# Reshaping a nanobody against an ANTAR domain-containing protein

An arginine on a target loop sits in mixed company, meeting a valine, a glutamate and another arginine of the starting nanobody. The loop belongs to a mostly helical site on an ANTAR domain-containing protein from Streptomyces hirsutus. Every structure and binding outcome described here comes from computational prediction rather than measurement.

Target sequence, possibly a single domain: MGCAAGPAVDRARGLLMAAHGCDSDTAWLILREASRLSGAPLRTVAAAVTTDADRAGPRPPEEVRKALVTALAHHLRPPRAGTDPKGADPGTPHR

Starting nanobody: DVQLVESGGGLVQPGGSLRLSCAASESISSIYLIAWYRQGPGEQRELVAVILDTGGTMYADSVKGRFTISRDNAKNMVYLLMSNLRPEDTAVYYCNRLFYTPWGQGTQVTVSS

Here is the predicted structure of the unmutated complex.
């Protein structure tokens, strides 16, 4: 995770770890998924995180902000309470 | 730093409604992402709803159609209107910037008959 990530990504990971209590690998997965979902480079995603923390700089693209939210929700989701009914989606009943 | 203080929690019966408030100590017009979270006993904090500075909203699947997040930049307020509440919505609810470390005390919502 060292040299390939760069300082902006490292800082964004630290902010995610501190804000959400996730480990370094989870913070990395959040940033990588947000990059995939938005089509933006990883450093652009990381800059969106740090721009909010700094409360300064250009507004991040809306697609990047939405991708970060989606990725956070996916990786910080609690275990499903009581499991899905019958262990299946609504259209595929389990026997 | 911006202080966000949650209020409006309480005891409500299933099917009821409640509006949570998030009061900011200063202008929120430049805060790009504000969110409501919740945490049940012994559970991890779950992202519930997000509102962007542009007014766009996103919701967890478990609350879509029942919860509405809104913001009032003039009053420095963010709201979470919760409708058709269920026992599984019982949690401490927190309002925070998406990438900010200090968390408030939250506001307790209890849905019980």
């Amino acid at each position: 995770m060292g040299c390939a990530a760069g300082p902006a990504v490292d800082r964004a990971r630290g902010l995610l770890m501190a804000a959400h209590g996730c480990d370094s690998d989870t913070a990395w997965l959040i940033l990588r998924e947000a990059s995939r979902l938005s089509g933006a480079p990883l450093r652009t995603v990381a800059a969106a995180v740090t721009t909010d923390a700094d409360r300064a700089g250009p507004r991040p693209p809306e697609e990047v902000r939405k991708a970060l939210v989606t990725a956070l929700a996916h990786h910080l989701r609690p275990p499903r309470a009581g499991t899905d009914p019958k262990g299946a989606d609504p259209g595929t009943p389990h026997r | 730093d911006v202080q966000l203080v949650e209020s409006g929690g309480g005891l409500v019966q299933p099917g009821g409604s409640l509006r949570l408030s998030c009061a900011a100590s200063e202008s929120i017009s430049s805060i790009y992402l504000i969110a409501w979270y919740r945490q049940g006993p012994g559970e991890q904090r779950e992202l519930v709803a997000v509102i962007l500075d542009t007014g766009g909203t996103m919701y967890a699947d478990s609350v879509k159609g029942r919860f509405t997040i809104s913001r009032d930049n003039a009053k420095n307020m963010v709201y979470l209107l919760m409708s058709n509440l269920r026992p599984e919505d019982t949690a401490v609810y927190y309002c925070n910037r998406l990438f900010y470390t200090p968390w408030g005390q939250g506001t307790q919502v209890t849905v019980s008959s």

Numbering runs sequentially along each chain, not by an antibody scheme. Each step makes its swaps on the nanobody, starting from the best design so far, and is compared with that design.

## Step 1: L52F + G56S

In CDR2, L52 rests against the target's E62 and K66, while G56 has no stable contact. The pair of swaps is predicted to boost binding and is carried forward. F52 lies against target R65 and K66, and S56 grazes target E62. An aromatic ring may suit the long stems of these basic side chains, though neither swap is tested alone.

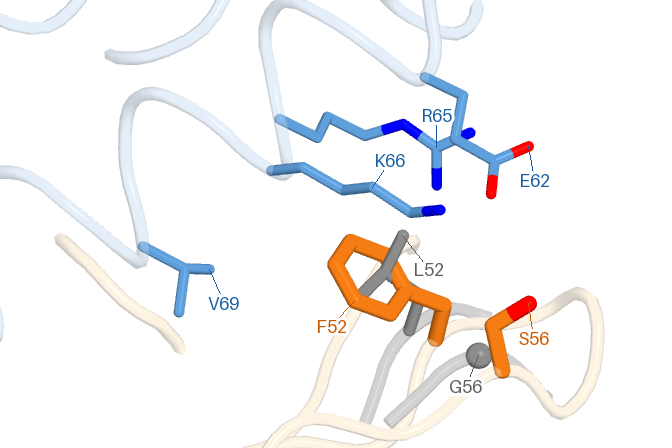
L52F + G56S near target E62, R65, K66 and V69, with old side chains gray, new ones orange and target residues blue. Dashes in these pictures mark polar contacts in a single prediction; a bond that most other predictions lack is treated as absent in the text.

## Step 2: Y32V + F52Y

Y32 in CDR1 covers target T51, R59 and P60 and hydrogen-bonds to the backbone of target G57. F52 touches target R65 and K66. Predicted binding is much weaker, so both swaps are dropped. Y52 keeps the same partners, but V32 reaches only target R65, and salt bridges to target R55 and R65 disappear. Lost loop contacts may contribute, as may the added hydroxyl.

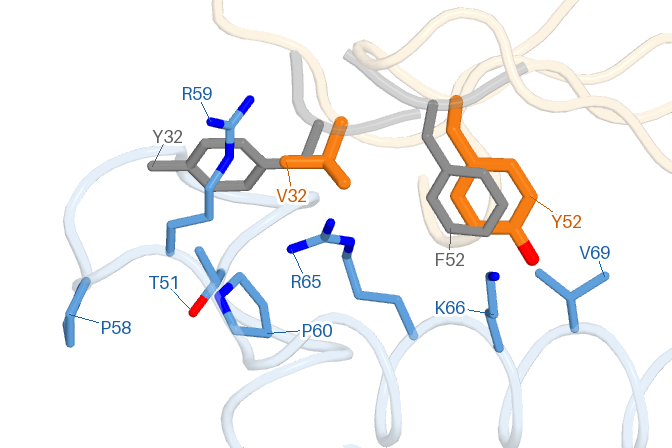
Y32V + F52Y beside target T51, P58, R59, P60, R65, K66 and V69.

## Step 3: L33Q + Y100G

L33 in CDR1 only brushes target D52 and V69, and Y100 in CDR3 brushes target A19, D52 and A53. This design comes out ahead in the prediction and becomes the best so far. Q33 hydrogen-bonds to target D52, while G100 remains peripheral. An amide plausibly suits that carboxylate better than leucine does, but removing the tyrosine could also matter.

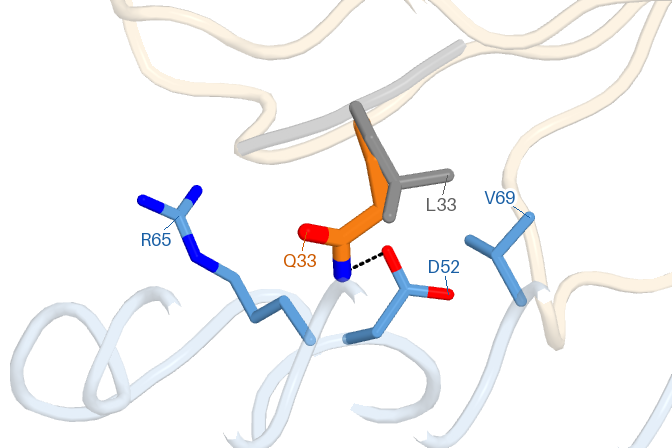
L33Q with target D52, R65 and V69.

## Step 4: L98T + G100L

L98 in CDR3 nestles against target V69 and L72, and its backbone hydrogen-bonds to target H20 and D52. G100 hardly meets the target. The swaps are expected to hurt greatly and are discarded. T98 retains only the backbone bond to target H20, and L100 adds no firm contact. Threonine is probably too short and polar for this hydrophobic patch.

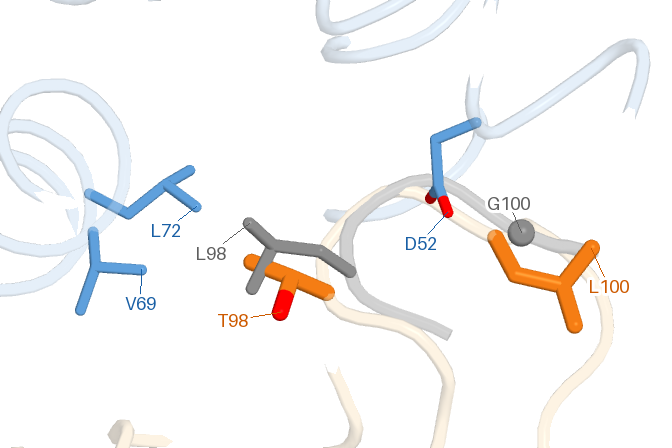
L98T + G100L near target D52, V69 and L72.

## Step 5: F99A

F99 in CDR3 presses against target L16, V49, D52, L68 and L72, with a backbone hydrogen bond to target D52. The swap is predicted to boost binding and is kept. A99 preserves that bond and touches target A53, while the neighboring L98 gains contact with target D52 and L68. Removing the ring may let the leucine settle in, so a residue with many contacts need not be the best fit.

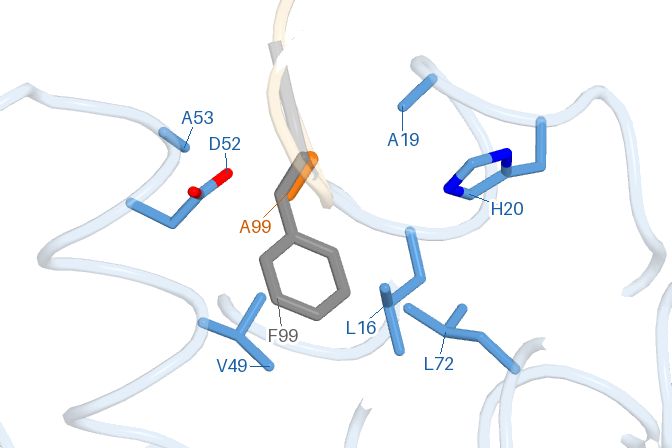
F99A among target L16, A19, H20, V49, D52, A53 and L72.

## Step 6: E26Y + Y32S

E26 in CDR1 forms a salt bridge with target R55. Y32 lies on target T51 and P58 through P60, with hydrogen bonds to target G57, R59 and R65. Predicted binding is about the same, and the best design so far stays. Y26 leans on target R55, S32 makes no lasting contact, and the nanobody's I31 picks up target A56 and R59. These new contacts may offset the missing ring.

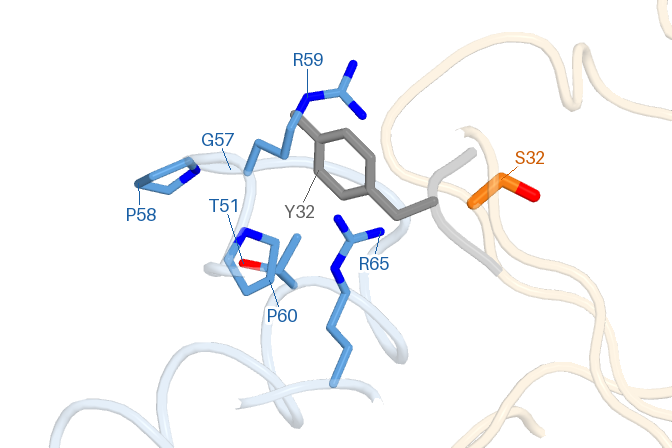
Y32S with target T51, G57, P58, R59, P60 and R65.

## Step 7: Y32A + F52G

Y32 spans the target loop, and F52 now touches target R65, K66 and V69. The design comes out behind in the prediction and is set aside. A32 merely grazes target R65, G52 has no stable partner, and Q33 loses its bond to target D52. Removing both rings probably leaves too much surface uncovered.

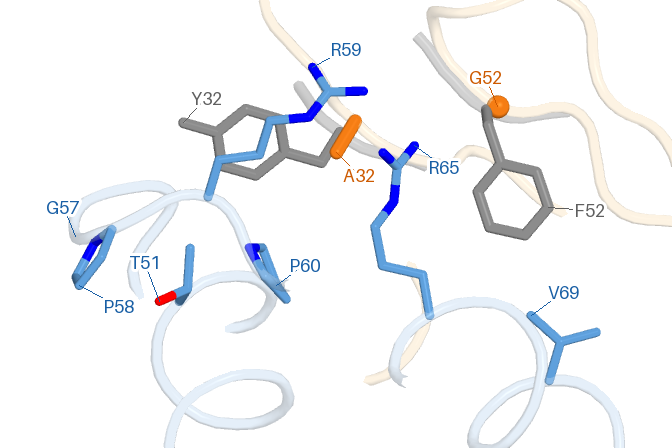
Y32A + F52G near target T51, G57, P58, R59, P60, R65 and V69.

## Step 8: Q33L + A99F

Q33 hydrogen-bonds to target D52 and R65. A99 touches target A53 and bonds through its backbone to target D52. Restoring both starting residues is expected to hurt, and neither is kept. F99 regains its hydrophobic neighbors, but L33 only skims the target. Lost polar bonds and renewed crowding are both plausible causes.

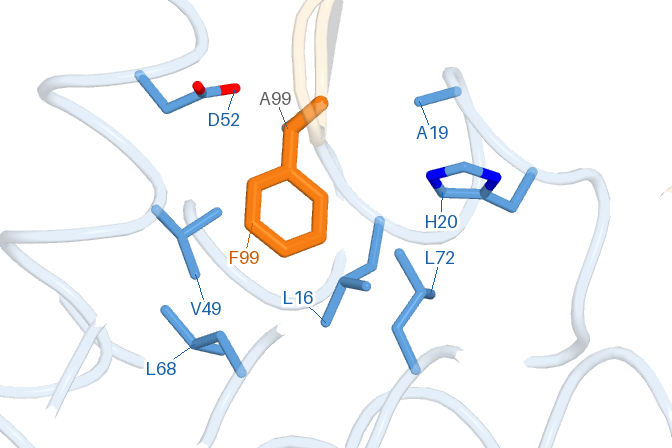
A99F among target L16, A19, H20, V49, D52, L68 and L72.

## Step 9: S30N + F52L

S30 in CDR1 has no consistent partner, while F52 covers target R65, K66 and V69. The prediction is essentially level, so nothing is carried forward. N30 hydrogen-bonds to target R55, and L52 shifts to target E62 and R65. The new bonding may balance the lost ring, or both swaps may matter little.

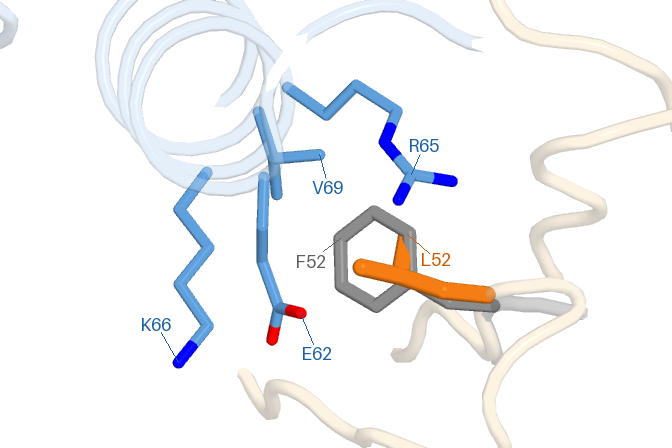
F52L beside target E62, R65, K66 and V69.

## Step 10: D53S + A99F

The nanobody's D53, in CDR2, forms salt bridges with target R59 and R65, while A99 sits against target A53. Together the swaps are predicted to diminish binding sharply, and they are dropped. S53 scarcely reaches target R59, and with F99 back, L98 no longer packs against target D52. The setback exceeds that of step 8, which also has A99F, suggesting that the acid between the arginines matters.

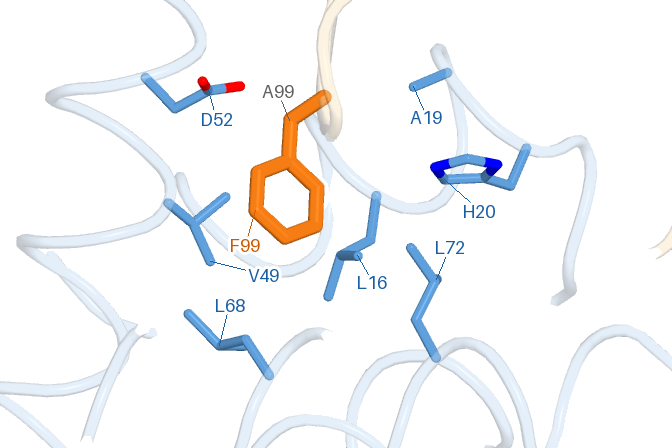
A99F with target L16, A19, H20, V49, D52, L68 and L72.

## Step 11: V50L + F52L

V50 in CDR2 touches target V69, which F52 also contacts along with target R65 and K66. Predicted binding is weaker, and the pair is discarded. L50 gains no new partner, and L52 again moves toward target E62. Since F52L is tolerated alongside S30N, either the larger L50 fits poorly or N30 compensates in step 9.

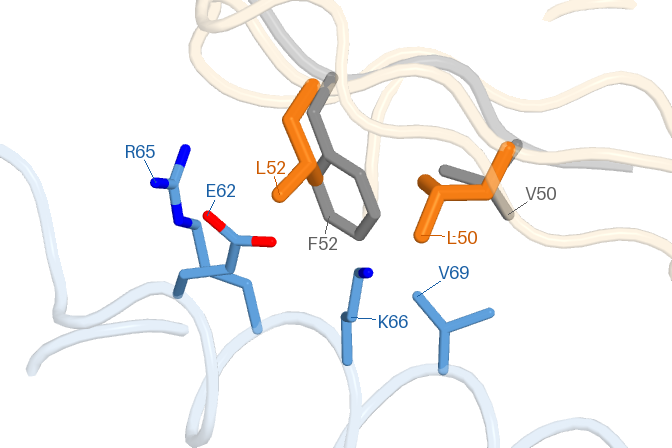
V50L + F52L near target E62, R65, K66 and V69.

## Step 12: Q33D

Q33 hydrogen-bonds to target D52 and R65. This swap is expected to make little difference, so glutamine stays. D33 forms salt bridges with target R59 and R65 but gives up the bond to target D52, and Y32 loses part of its hold on the loop. The gains and losses seem to cancel.

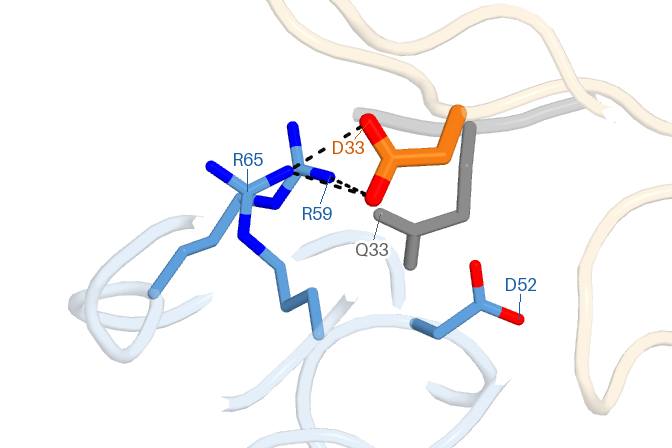
Q33D with target D52, R59 and R65.

## Step 13: E26D + F52K

E26 pairs with target R55, and F52 rests on target R65, K66 and V69. The design falls far behind in the prediction and is dropped. The complex cannot be modelled reliably, so contacts offer no explanation. Lysine beside the target's basic residues could be repelled, although the shorter acid at position 26 may share the blame.

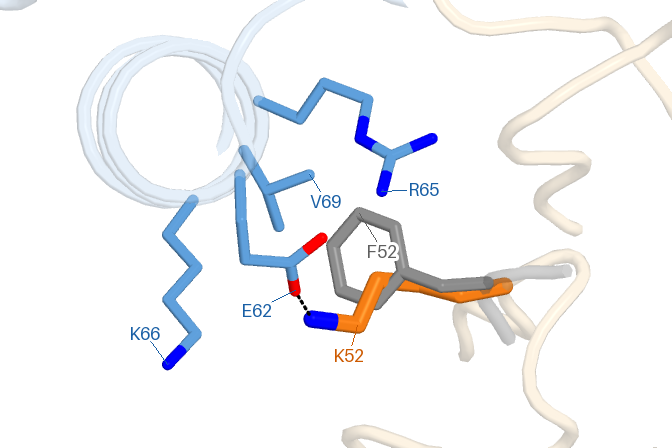
F52K beside target E62, R65, K66 and V69.

## Step 14: L98R

L98 is now surrounded by target D52, L68, V69 and L72, with backbone bonds to target H20 and D52. The swap is predicted to diminish binding severely and is not kept. No trustworthy arrangement of the complex emerges. A long, charged side chain presumably fits badly in this largely nonpolar spot, despite the nearby aspartate.

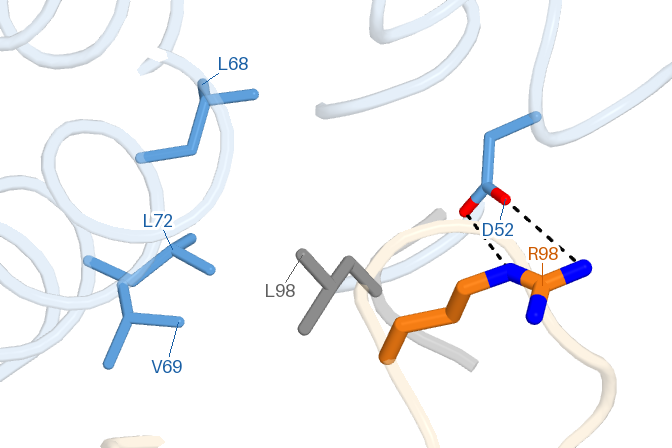
L98R among target D52, L68, V69 and L72.

## Step 15: L98G

This swap removes the side chain that lies against target D52, L68, V69 and L72. Predicted binding is far weaker, and leucine stays. G98 holds no stable contact, even through its backbone. Together with the threonine and arginine results, this suggests that leucine both fills the patch and positions the CDR3 backbone.

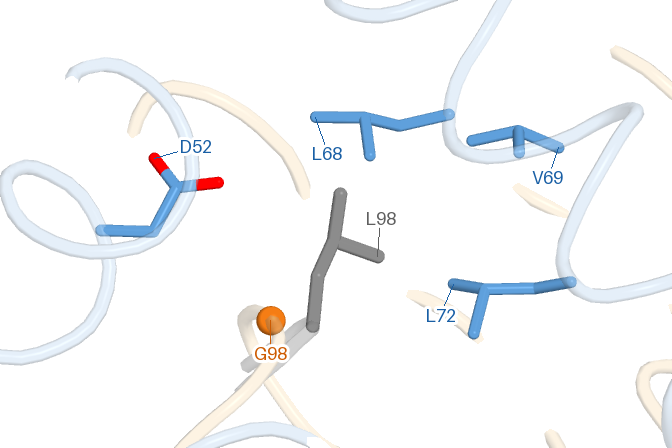
L98G among target D52, L68, V69 and L72.

## Step 16: I31L + T101V

I31 in CDR1 grazes target R55, and T101 in CDR3 touches target A19. Predicted binding barely moves, and the swaps are left out. L31 rests more fully on target R55, and V101 reaches target A18 as well as A19. These modest contacts apparently add little.

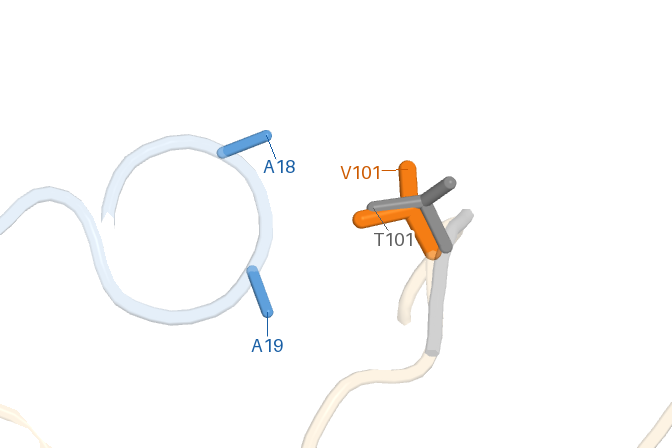
T101V next to target A18 and A19.

## Step 17: Q33P + A99F

Q33 bonds to target D52 and R65, while A99 touches target A53 and bonds to target D52 through its backbone. The pair is expected to hurt and is discarded. P33 touches the same partners without hydrogen bonds, and F99 regains hydrophobic contacts but lacks the backbone bond. Proline may also distort CDR1, since Y32 loses target T51 and G57.

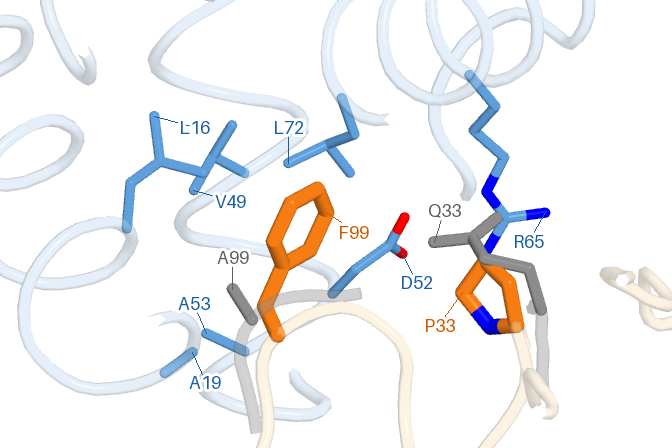
Q33P + A99F with target L16, A19, V49, D52, A53, R65 and L72.

## Step 18: E26F + S56Y

E26 makes its salt bridge with target R55, and S56 lightly touches target E62. The prediction shows a near tie, so the best design so far stands. F26 lies against target R55, and Y56 against target K66. As in step 6, a ring seems able to stand in for the salt bridge.

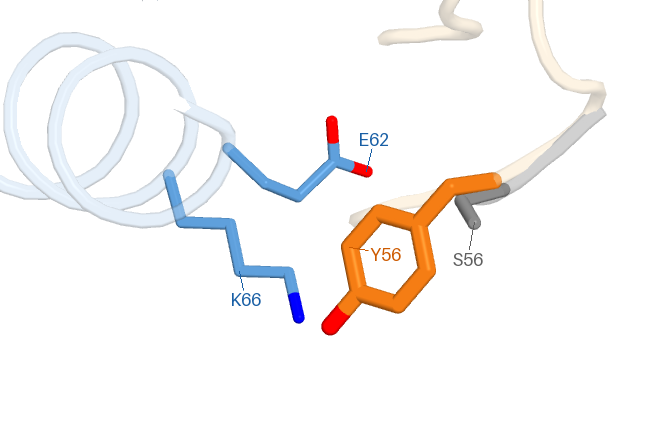
S56Y near target E62 and K66.

## The final design

The best design overall comes from step 5 and carries L33Q + L52F + G56S + F99A + Y100G. Its predicted binding is far stronger than that of the starting nanobody, and its interface is modelled with confidence.

Final nanobody: DVQLVESGGGLVQPGGSLRLSCAASESISSIYQIAWYRQGPGEQRELVAVIFDTGSTMYADSVKGRFTISRDNAKNMVYLLMSNLRPEDTAVYYCNRLAGTPWGQGTQVTVSS

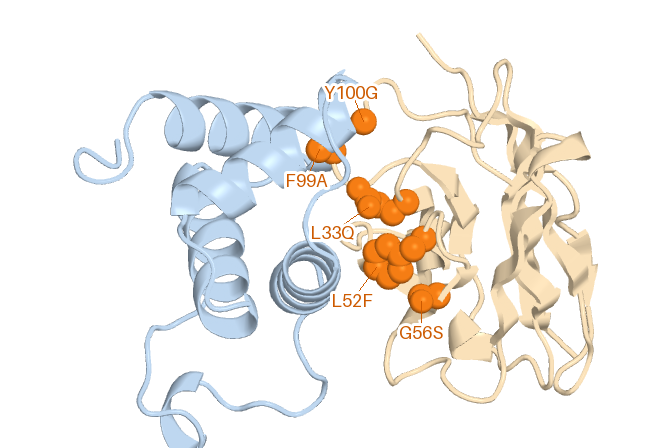
The final complex, with the target pale blue, the nanobody pale orange and side chains that differ from the start as orange spheres.

## What this target wants from a binder

Most clearly, the predictions favor leucine at nanobody position 98, against target L68, V69 and L72, with backbone bonds to target H20 and D52. Beside it they favor a small alanine at 99 over phenylalanine. Both conclusions rest on single swaps.

Around target D52, R59 and R65, they favor polar partners: glutamine or aspartate at nanobody position 33 and, on less direct evidence, aspartate at 53. Rings at nanobody positions 32 and 52 cover the target loop and the R65 to V69 stretch, though each can be replaced without predicted loss in one pairing. Nanobody position 26 appears to accept glutamate or an aromatic residue against target R55, and the swaps at 31 and 101 offer no predicted gain.

The predictions argue against shrinking or charging L98 and against restoring bulk at 99. More tentatively, because these swaps come in pairs, they disfavor lysine at 52, leucine or proline at 33, and removing both rings at once.